Engineer: The target is a DUF5615 domain-containing protein from Halobacteria: MEYRVLVDENTSPRVAETLRGKGITAEHVHGVLSQGADDDSIATFARTNGYVVLTHDADFLDMEVRDDVPVFYYADDTMDTYAIADRVAAVIELVPDPTDLPPVVNVNEWE

The starting antibody Fv, numbered sequentially along each chain, is: VH: QVQLVQSGAEVKKPGASVKVSCKAFGYTFTDHLIHWVRQAPGQGLEWVGWIYPNEGNTNYAQKFQGRVTMTRDTSISTAYMELSRLRSDDTAVYYCARPDDDGQYLAIWGQGTMVTVSS VL: DIQMTQSPSSVSASVGDRVTIACRASESVIIELNWYQQRPGKAPQLLIYAASNLQSGVPSRFSGSGSGTDFTLTINSLQPEDFATYYCQQFPGQNFTFGGGTKLEIK

Folding the sequences together gives this model.
Amino acid sequence: MEYRVLVDENTSPRVAETLRGKGITAEHVHGVLSQGADDDSIATFARTNGYVVLTHDADFLDMEVRDDVPVFYYADDTMDTYAIADRVAAVIELVPDPTDLPPVVNVNEWE
Amino acid sequence: QVQLVQSGAEVKKPGASVKVSCKAFGYTFTDHLIHWVRQAPGQGLEWVGWIYPNEGNTNYAQKFQGRVTMTRDTSISTAYMELSRLRSDDTAVYYCARPDDDGQYLAIWGQGTMVTVSS
Amino acid sequence: DIQMTQSPSSVSASVGDRVTIACRASESVIIELNWYQQRPGKAPQLLIYAASNLQSGVPSRFSGSGSGTDFTLTINSLQPEDFATYYCQQFPGQNFTFGGGTKLEIK
């Protein structure tokens, strides 16, 4: 299985482009959903289309909202585009098959 | 202003190679992919591939795998596309293009470089 | 791989007409479906992104719609400057695919 990463609306769209440049399939929610889409809509889109959601929104980690969608989470709001993409890429290198990914991965603390 | 400026027209014989340049202005060259798209006379747009200038990674359309090489020189904000073992059906205008700031569509296009392959 | 099929390949129309151009993907399009206009001798320019969003500066007579596999571009009251070739395009994360184009000609 190949990774598909969906970058949520609270993360810069340039993260998706940077991930693509690292060889990782990625989209930003503004390219695939209406502006103002809620977490339920994002989770439904990601589950239906096989995406891992990249988010800074801790509320998205709620099991009822997430609905079994795997998540890359980052808590550090000082990270820039390259830092976020580097951490996601590092996790993907360690876990090449997305079906082996834990339900929530904090990319700042993944070892 | 953000723009892409390409090298001039080339005339080549079959079997030769061509290298087209694309110089970026008005933005940080390493922040965005550079796509290459070609268009044969009277035909539609055909995606050739992209290069990520920050790391030099490339992704080529399968049709061009093995014949195209994309490179860049970040010191002069310039991307290159080299196409080898040219045939007459490689005659086309070759465009470089950069995505919008959000990386969702090709917003900035170079002026195009005509490559003519003829005996 | 997603294939993009445009129809018709050409259309003849008069100023003031309503024109509709179709684009069909071989599988459900998850990712942005974009529309570009290309005038003769010029590089393509974006008209519509993410199926239905007009690019800044694009006249309101242009509209896009659709989802999944079927998408349309509509021009409501064709103007002389609209005679051009139109391409749909999708970008599924890594690969870029254009439709074959629709040439809009003056009748």
């Amino acid at each position: 299985m190949e990774y598909r990463v969906l970058v949520d609306e609270n993360t810069s769209p340039r993260v998706a482009e940077t991930l693509r440049g690292k060889g990782i399939t990625a989209e930003h929610v503004h390219g695939v959903l209406s502006q103002g889409a809620d977490d339920d809509s994002i989770a439904t889109f990601a589950r239906t289309n096989g995406y891992v959601v990249l988010t800074h929104d801790a509320d998205f980690l709620d099991m009822e909202v997430r609905d079994d969608v795997p998540v890359f989470y980052y808590a550090d709001d000082t990270m820039d585009t390259y830092a976020i993409a580097d951490r996601v890429a590092a996790v993907i290198e360690l876990v090449p098959d997305p079906t082996d990914l834990p339900p929530v991965v904090n990319v700042n603390e993944w070892e | 202003q953000v723009q892409l400026v390409q090298s001039g027209a080339e005339v080549k014989k079959p079997g030769a190679s061509v290298k087209v340049s694309c110089k970026a202005f008005g933005y940080t060259f390493t922040d965005h992919l550079i796509h290459w798209v070609r268009q044969a006379p009277g035909q539609g747009l055909e995606w050739v591939g992209w290069i990520y200038p920050n790391e030099g990674n490339t992704n080529y359309a399968q049709k061009f795998q093995g014949r195209v090489t994309m490179t860049r020189d970040t010191s002069i904000s310039t991307a290159y596309m080299e196409l080898s073992r040219l045939r007459s059906d490689d005659t086309a205008v070759y465009y470089c293009a950069r995505p919008d700031d959000d990386g969702q569509y090709l917003a900035i296009w170079g002026q195009g470089t005509m490559v003519t392959v003829s005996s | 791989d997603i294939q993009m099929t445009q129809s018709p390949s050409s259309v003849s129309a008069s100023v003031g007409d309503r024109v509709t151009i179709a684009c069909r993907a071989s599988e459900s399009v998850i990712i942005e479906l974009n529309w570009y206009q290309q005038r003769p001798g010029k590089a393509p320019q974006l008209l519509i992104y993410a199926a239905s969003n007009l690019q800044s500066g694009v006249p309101s007579r242009f509209s896009g719609s659709g989802s999944g596999t079927d998408f349309t571009l509509t021009i409501n009251s064709l103007q002389p400057e609209d005679f051009a070739t139109y391409y749909c395009q999708q970008f599924p994360g890594q690969n870029f695919t254009f439709g074959g184009g629709t040439k809009l000609e003056i009748k």

Analyst: Every structure and outcome here is a computed prediction rather than a laboratory measurement.

Engineer: VH Asn54 only grazes target Tyr82. With VH N54R, does the binder become less sticky?

Analyst: No, it is predicted to become stickier, and this mutant becomes the parent sequence. The arginine rests against target Tyr82, which may help in this particular sequence despite the like charge of target Lys22 nearby.

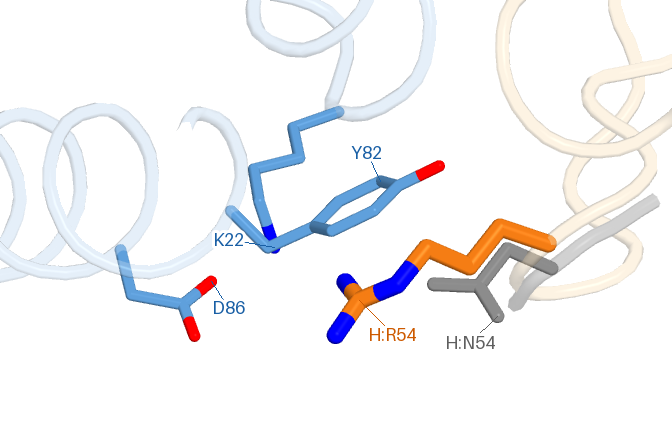
VH N54R, with the old side chain gray, the new one orange, and target Lys22, Tyr82 and Asp86 blue. The close-ups each come from a single predicted structure, whose polar contacts are dashed; some don't hold up in repeat predictions, and the text doesn't count them.

Engineer: VL Pro92 has no stable contact. Would VL P92L hurt binding?

Analyst: No, it should help, actually, so it is carried forward. The backbones of VL Phe91, Leu92 and Gly93 all gain hydrogen bonds to target Arg20. Removing the rigid proline probably lets the loop settle around that arginine.

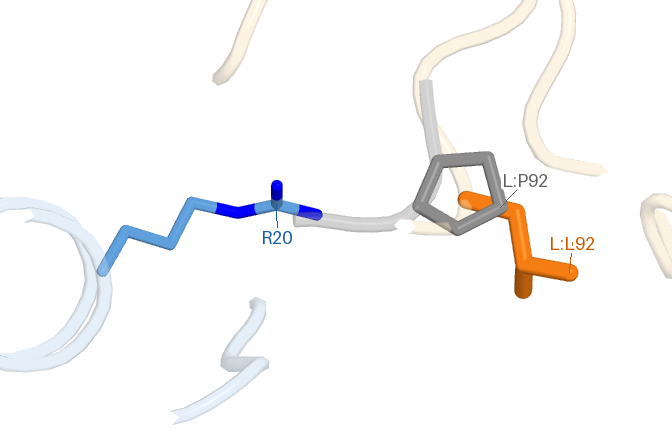
VL P92L with target Arg20.

Engineer: VL Ile30 lies against target Phe45 and Asn49. Is VL I30F likely to be harmful?

Analyst: No, likely neutral, so the parent sequence stays. The ring meets target Arg4 and Asn49, apparently trading one contact for another.

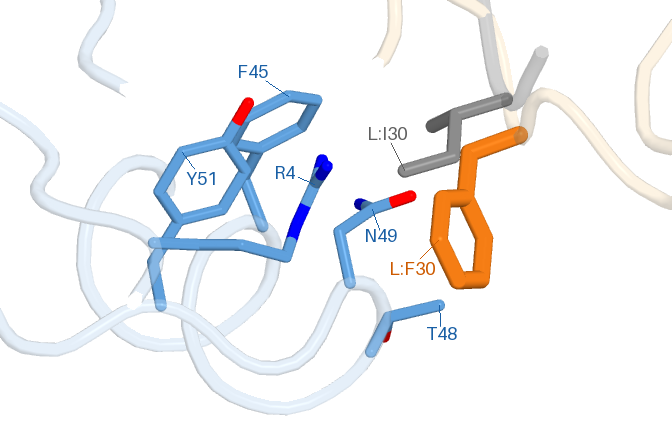
VL I30F with target Arg4, Phe45 and Asn49.

Engineer: Besides VL Ile30 on that patch, VL Tyr49 touches target Gly31 and VL Ala50 touches target Val32. Is VL I30D+Y49Q+A50G worth it?

Analyst: Probably not; binding is predicted to fall sharply. The aspartate forms a salt bridge with target Arg4 but leaves Phe45, while the glutamine and glycine only skim target Gly31. Lost hydrophobic packing is a plausible cause, though no single mutation can be blamed.

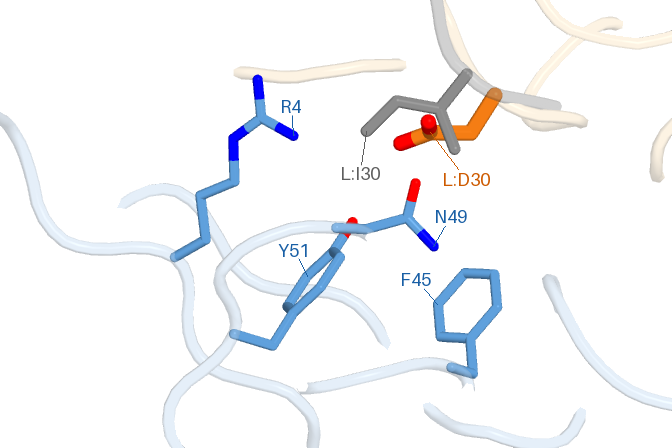
VL I30D with target Arg4, Phe45 and Asn49.

Engineer: VL Glu32 pairs with target Arg20 and hydrogen-bonds to Tyr51. Both it and VL Phe91, whose backbone bonds to target Arg20, touch target Glu27 and Val32. Changing these and VL Ile30, does VL I30F+E32S+F91D make the binder less sticky?

Analyst: No, it is modelled as stickier and becomes the parent sequence. VL Phe30 covers target Val32, Phe45 and Asn49, VL Ser32 hydrogen-bonds to the backbone of target Gly31, and VL Asp91 keeps the backbone bond. Removing the glutamate beside target Glu27 may relieve repulsion. VL I30F alone is neutral, so the gain seems to need at least one of the other mutations.

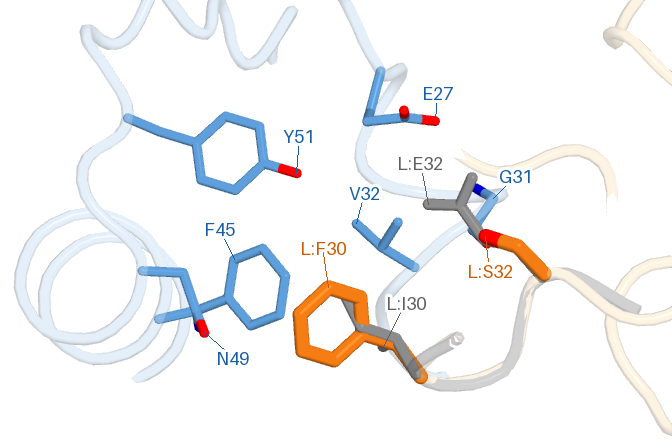
VL I30F+E32S, the old binder laid onto the new pose, with target Glu27, Gly31, Val32 and Phe45.

Engineer: VH Arg54 leans on target Tyr82. Would VH R54M hurt?

Analyst: No, likely no real effect, and arginine stays. Methionine lies against the same ring, suggesting that the positive charge is dispensable.

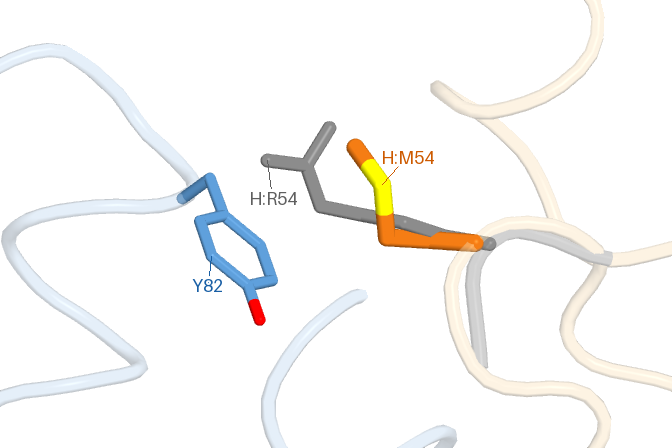
VH R54M with target Tyr82.

Engineer: VH Glu55 forms a salt bridge with target Lys22 but sits near target Asp86. Is VH E55D likely to be harmful?

Analyst: No, likely neutral, and it is not kept. The shorter acid retains the bridge and avoids the like charge but packs less against the lysine, so the effects may cancel.

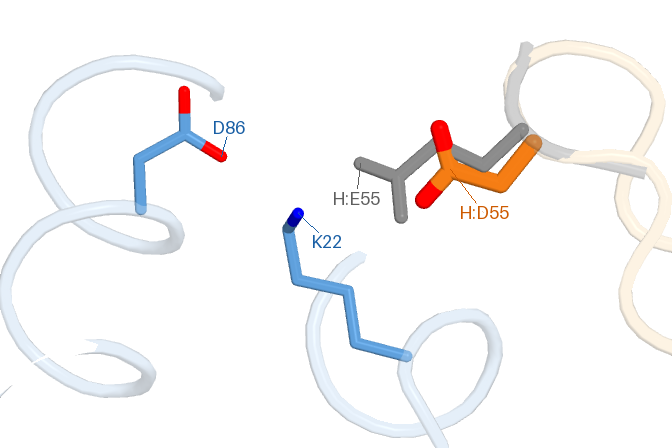
VH E55D with target Lys22 and Asp86.

Engineer: VH Thr30 just brushes target Tyr82. I'm thinking about VH T30I. Worth it?

Analyst: Not for binding; no change is expected. Isoleucine finds no lasting contact, probably because this position lies at the rim.

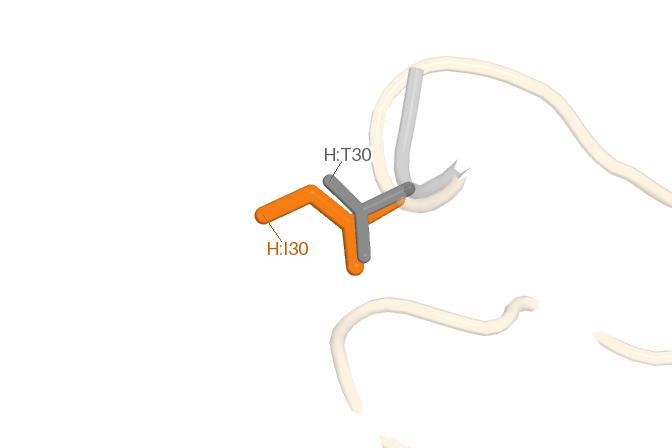
VH T30I, with no target residue close enough to draw.

Engineer: VH Arg54 still rests on target Tyr82. With the reversion VH R54N, does the binder become less sticky?

Analyst: No, it is predicted to be equally sticky, and the parent sequence stands. Asparagine again hardly reaches the tyrosine. Arginine's earlier advantage does not show in this background, and the contacts don't explain why.

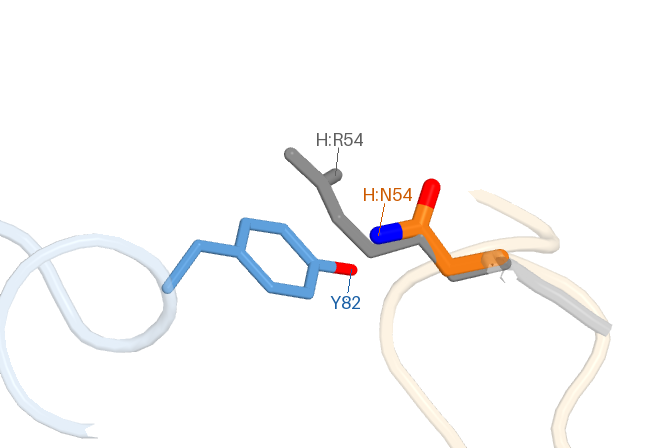
VH R54N with target Tyr82.

Engineer: VL Phe96 has only a glancing contact with target Arg20. Would VL F96P hurt?

Analyst: No, likely no real effect, so phenylalanine stays. Proline makes no stable contact, but there seems to be little to lose.

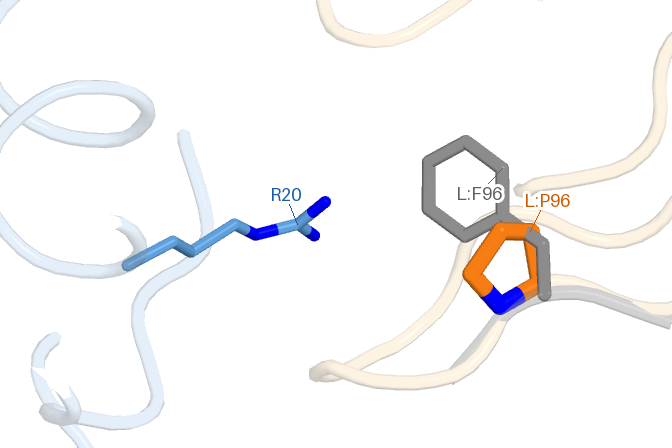
VL F96P with target Arg20.

Engineer: The backbone of VL Asp91 hydrogen-bonds to target Arg20. Is VL D91Q likely to be harmful?

Analyst: No, likely neutral, and it is not adopted. Glutamine only grazes target Arg20 and Glu27. Meanwhile, VH CDR3 gives up packing at target Glu17 and Arg20 but gains contacts at Pro13 and Arg14, which may compensate.

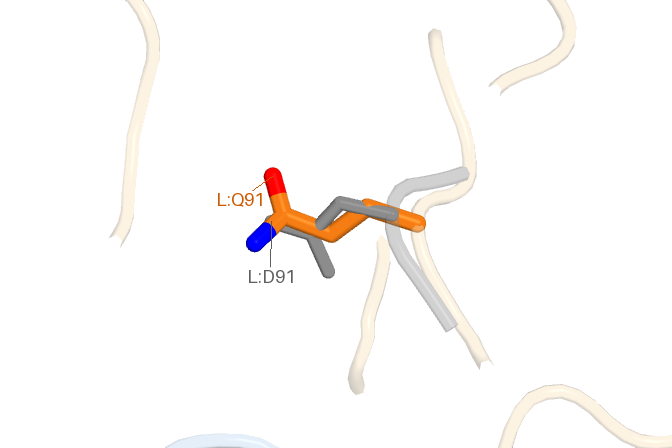
VL D91Q, with no target residue close enough to draw.

Engineer: VH Gln104 contacts target Glu17 and Arg20, VL Ser32 bonds to target Gly31, and the VL Gly93 backbone bonds to target Arg20 and Glu27. Is VH Q104N + VL S32M+G93H worth it?

Analyst: Probably not; binding is predicted to fall steeply. The mutant has no reliable placement on the target, so its contacts are unknown. Larger residues may crowd the two VL sites, or the shorter VH amide may fall short, but these effects cannot be separated.

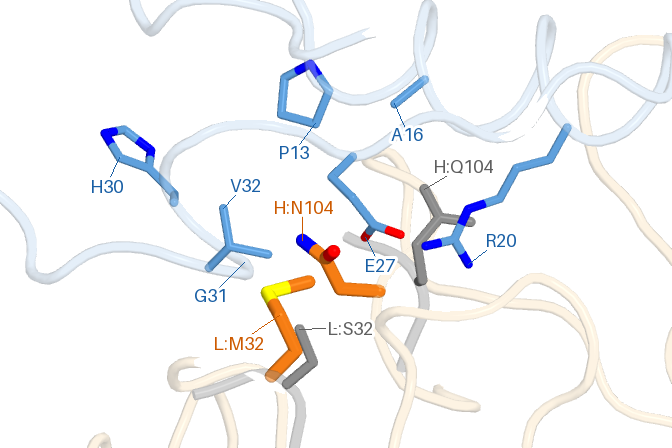
VH Q104N + VL S32M, laid onto the parent sequence's pose, with target Arg20, Glu27 and Gly31.

Engineer: VL Phe30 covers target Val32, Phe45 and Asn49. With VL F30R, does the binder become less sticky?

Analyst: Yes, it is predicted to be far less sticky. Arginine keeps only target Phe45, and VL Gly93 loses its bond to target Glu27. This largely nonpolar patch probably suits a hydrophobic side chain much better than a charged one.

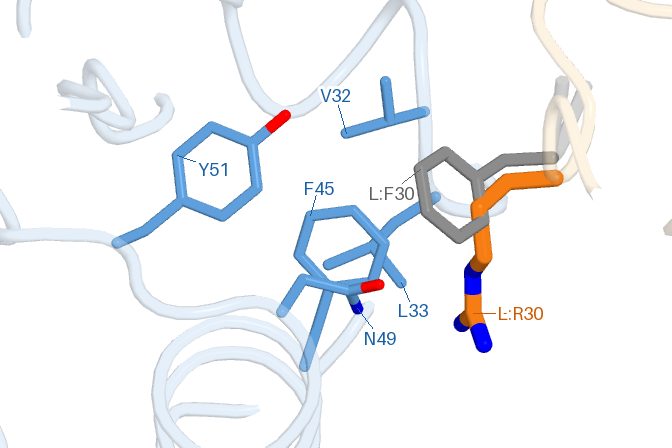
VL F30R with target Val32, Phe45 and Asn49.

Engineer: VL Ile31 lies along target Gly31, Val32 and Leu33. Would VL I31N hurt?

Analyst: No, likely no real effect, and isoleucine stays. Asparagine retains only target Val32, suggesting that the other two contacts add little.

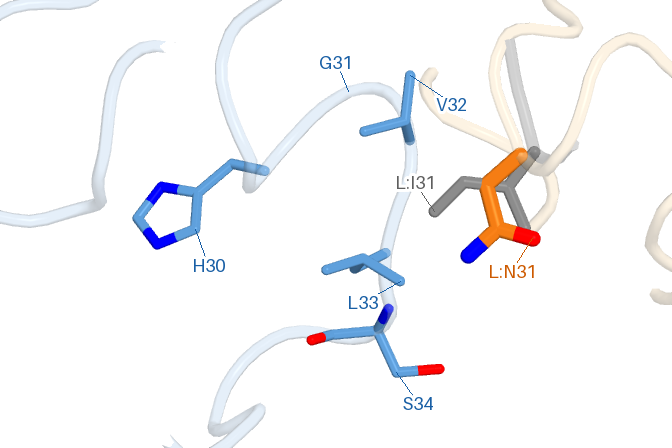
VL I31N with target Gly31, Val32 and Leu33.

Engineer: Back to VL Phe30, on target Val32, Phe45 and Asn49: is VL F30Y likely to be harmful?

Analyst: No, likely neutral, so phenylalanine remains. Tyrosine preserves all three contacts and adds a hydrogen bond to target Asn49, which may only repay the cost of taking its hydroxyl out of water.

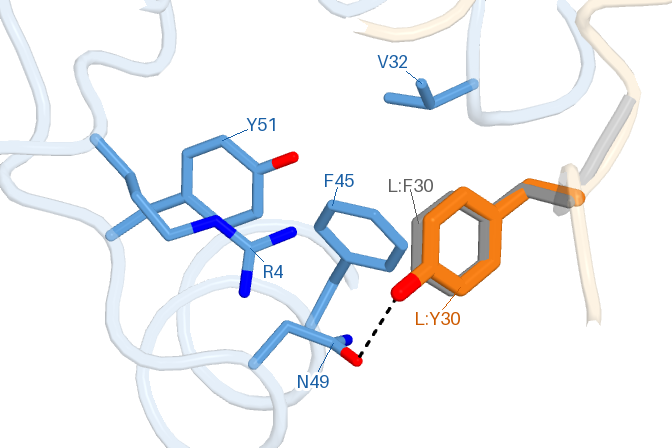
VL F30Y with target Val32, Phe45 and Asn49.

Engineer: VH His32 touches target Arg14 and hydrogen-bonds to Glu17, VH Pro99 rests on that glutamate, and VH Asp101 brushes target Arg14. Is VH H32W+P99Y+D101A worth it?

Analyst: Probably not; binding is predicted to fall. Tryptophan keeps target Arg14 but loses Glu17, tyrosine touches target Glu17 and bonds to Arg20, and alanine remains peripheral. VH Asp31 also loses its packing against target Arg14 and its bond to Tyr82. The bulky rings may disturb this polar network, though no mutation is isolated.

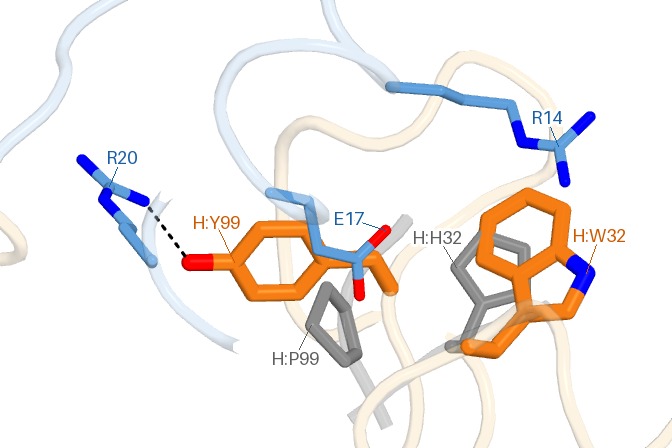
VH H32W+P99Y with target Arg14, Glu17 and Arg20.

Engineer: VH Asp31 pairs with target Arg14 and bonds to Tyr82, VH Tyr52 covers target Gly21, and VL Ser32 bonds to target Gly31. With VH D31N+Y52F + VL S32D, does the binder become less sticky?

Analyst: Yes, far less sticky in the prediction, and the pose shifts. VH Asn31 loses the salt bridge, VH Phe52 touches target Thr18 and Gly21, and VL Asp32 pairs with target Arg4 but sits near Glu27. VL Phe30 leaves target Val32 and Phe45. The lost bridge and renewed repulsion could both contribute, in unknown shares.

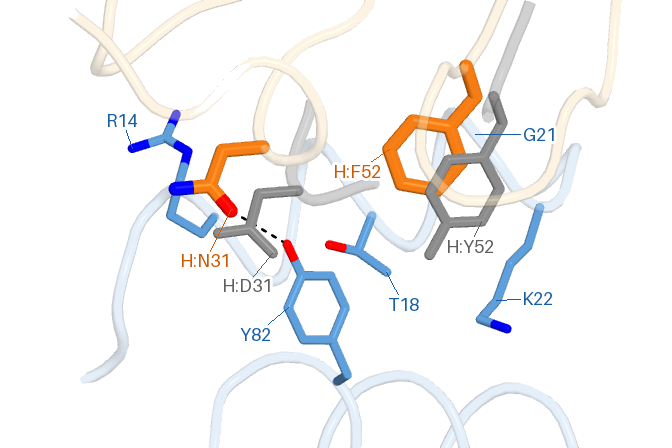
VH D31N+Y52F with target Arg14, Thr18, Gly21 and Tyr82.

Engineer: Which sequence ranks best overall?

Analyst: The parent sequence carrying VH N54R + VL I30F+E32S+F91D+P92L, predicted to bind far better than the start: VH: QVQLVQSGAEVKKPGASVKVSCKAFGYTFTDHLIHWVRQAPGQGLEWVGWIYPREGNTNYAQKFQGRVTMTRDTSISTAYMELSRLRSDDTAVYYCARPDDDGQYLAIWGQGTMVTVSS VL: DIQMTQSPSSVSASVGDRVTIACRASESVFISLNWYQQRPGKAPQLLIYAASNLQSGVPSRFSGSGSGTDFTLTINSLQPEDFATYYCQQDLGQNFTFGGGTKLEIK

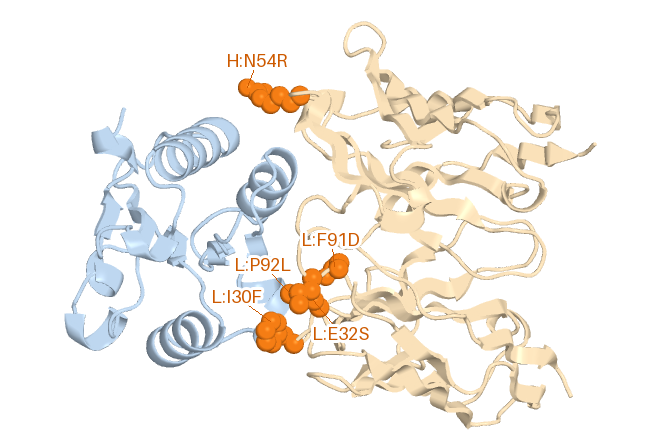
The final complex, target pale blue and binder pale orange, with side chains that differ from the start as orange spheres.

Engineer: What does this target want from a binder?

Analyst: The predictions favor a hydrophobic or aromatic residue at VL 30, with phenylalanine and tyrosine equally suited to target Val32, Phe45 and Asn49. They favor leucine over proline at VL 92, probably so the loop backbone can engage target Arg20. Small, uncharged VL Ser32 and Gly93 also appear useful, though that evidence comes from combined mutations.

Along the target helix, the favored design keeps acidic VH Asp31 at target Arg14, hydrogen-bonding VH His32 and compact VH Pro99 at target Glu17, and VH Gln104 at target Arg20, none of them varied alone. Aromatic VH Trp50 and Tyr52 cover target Gly21, and either acid at VH 55 pairs with target Lys22. VH 30 and 54 and VL 31, 91 and 96 tolerate the single mutations tried in this background.

The predictions argue against charge at VL 30 and, more tentatively, against an acid at VL 32, bulk at VL 32 and 93 or VH 32 and 99, and giving up the packing at VL 49 and 50.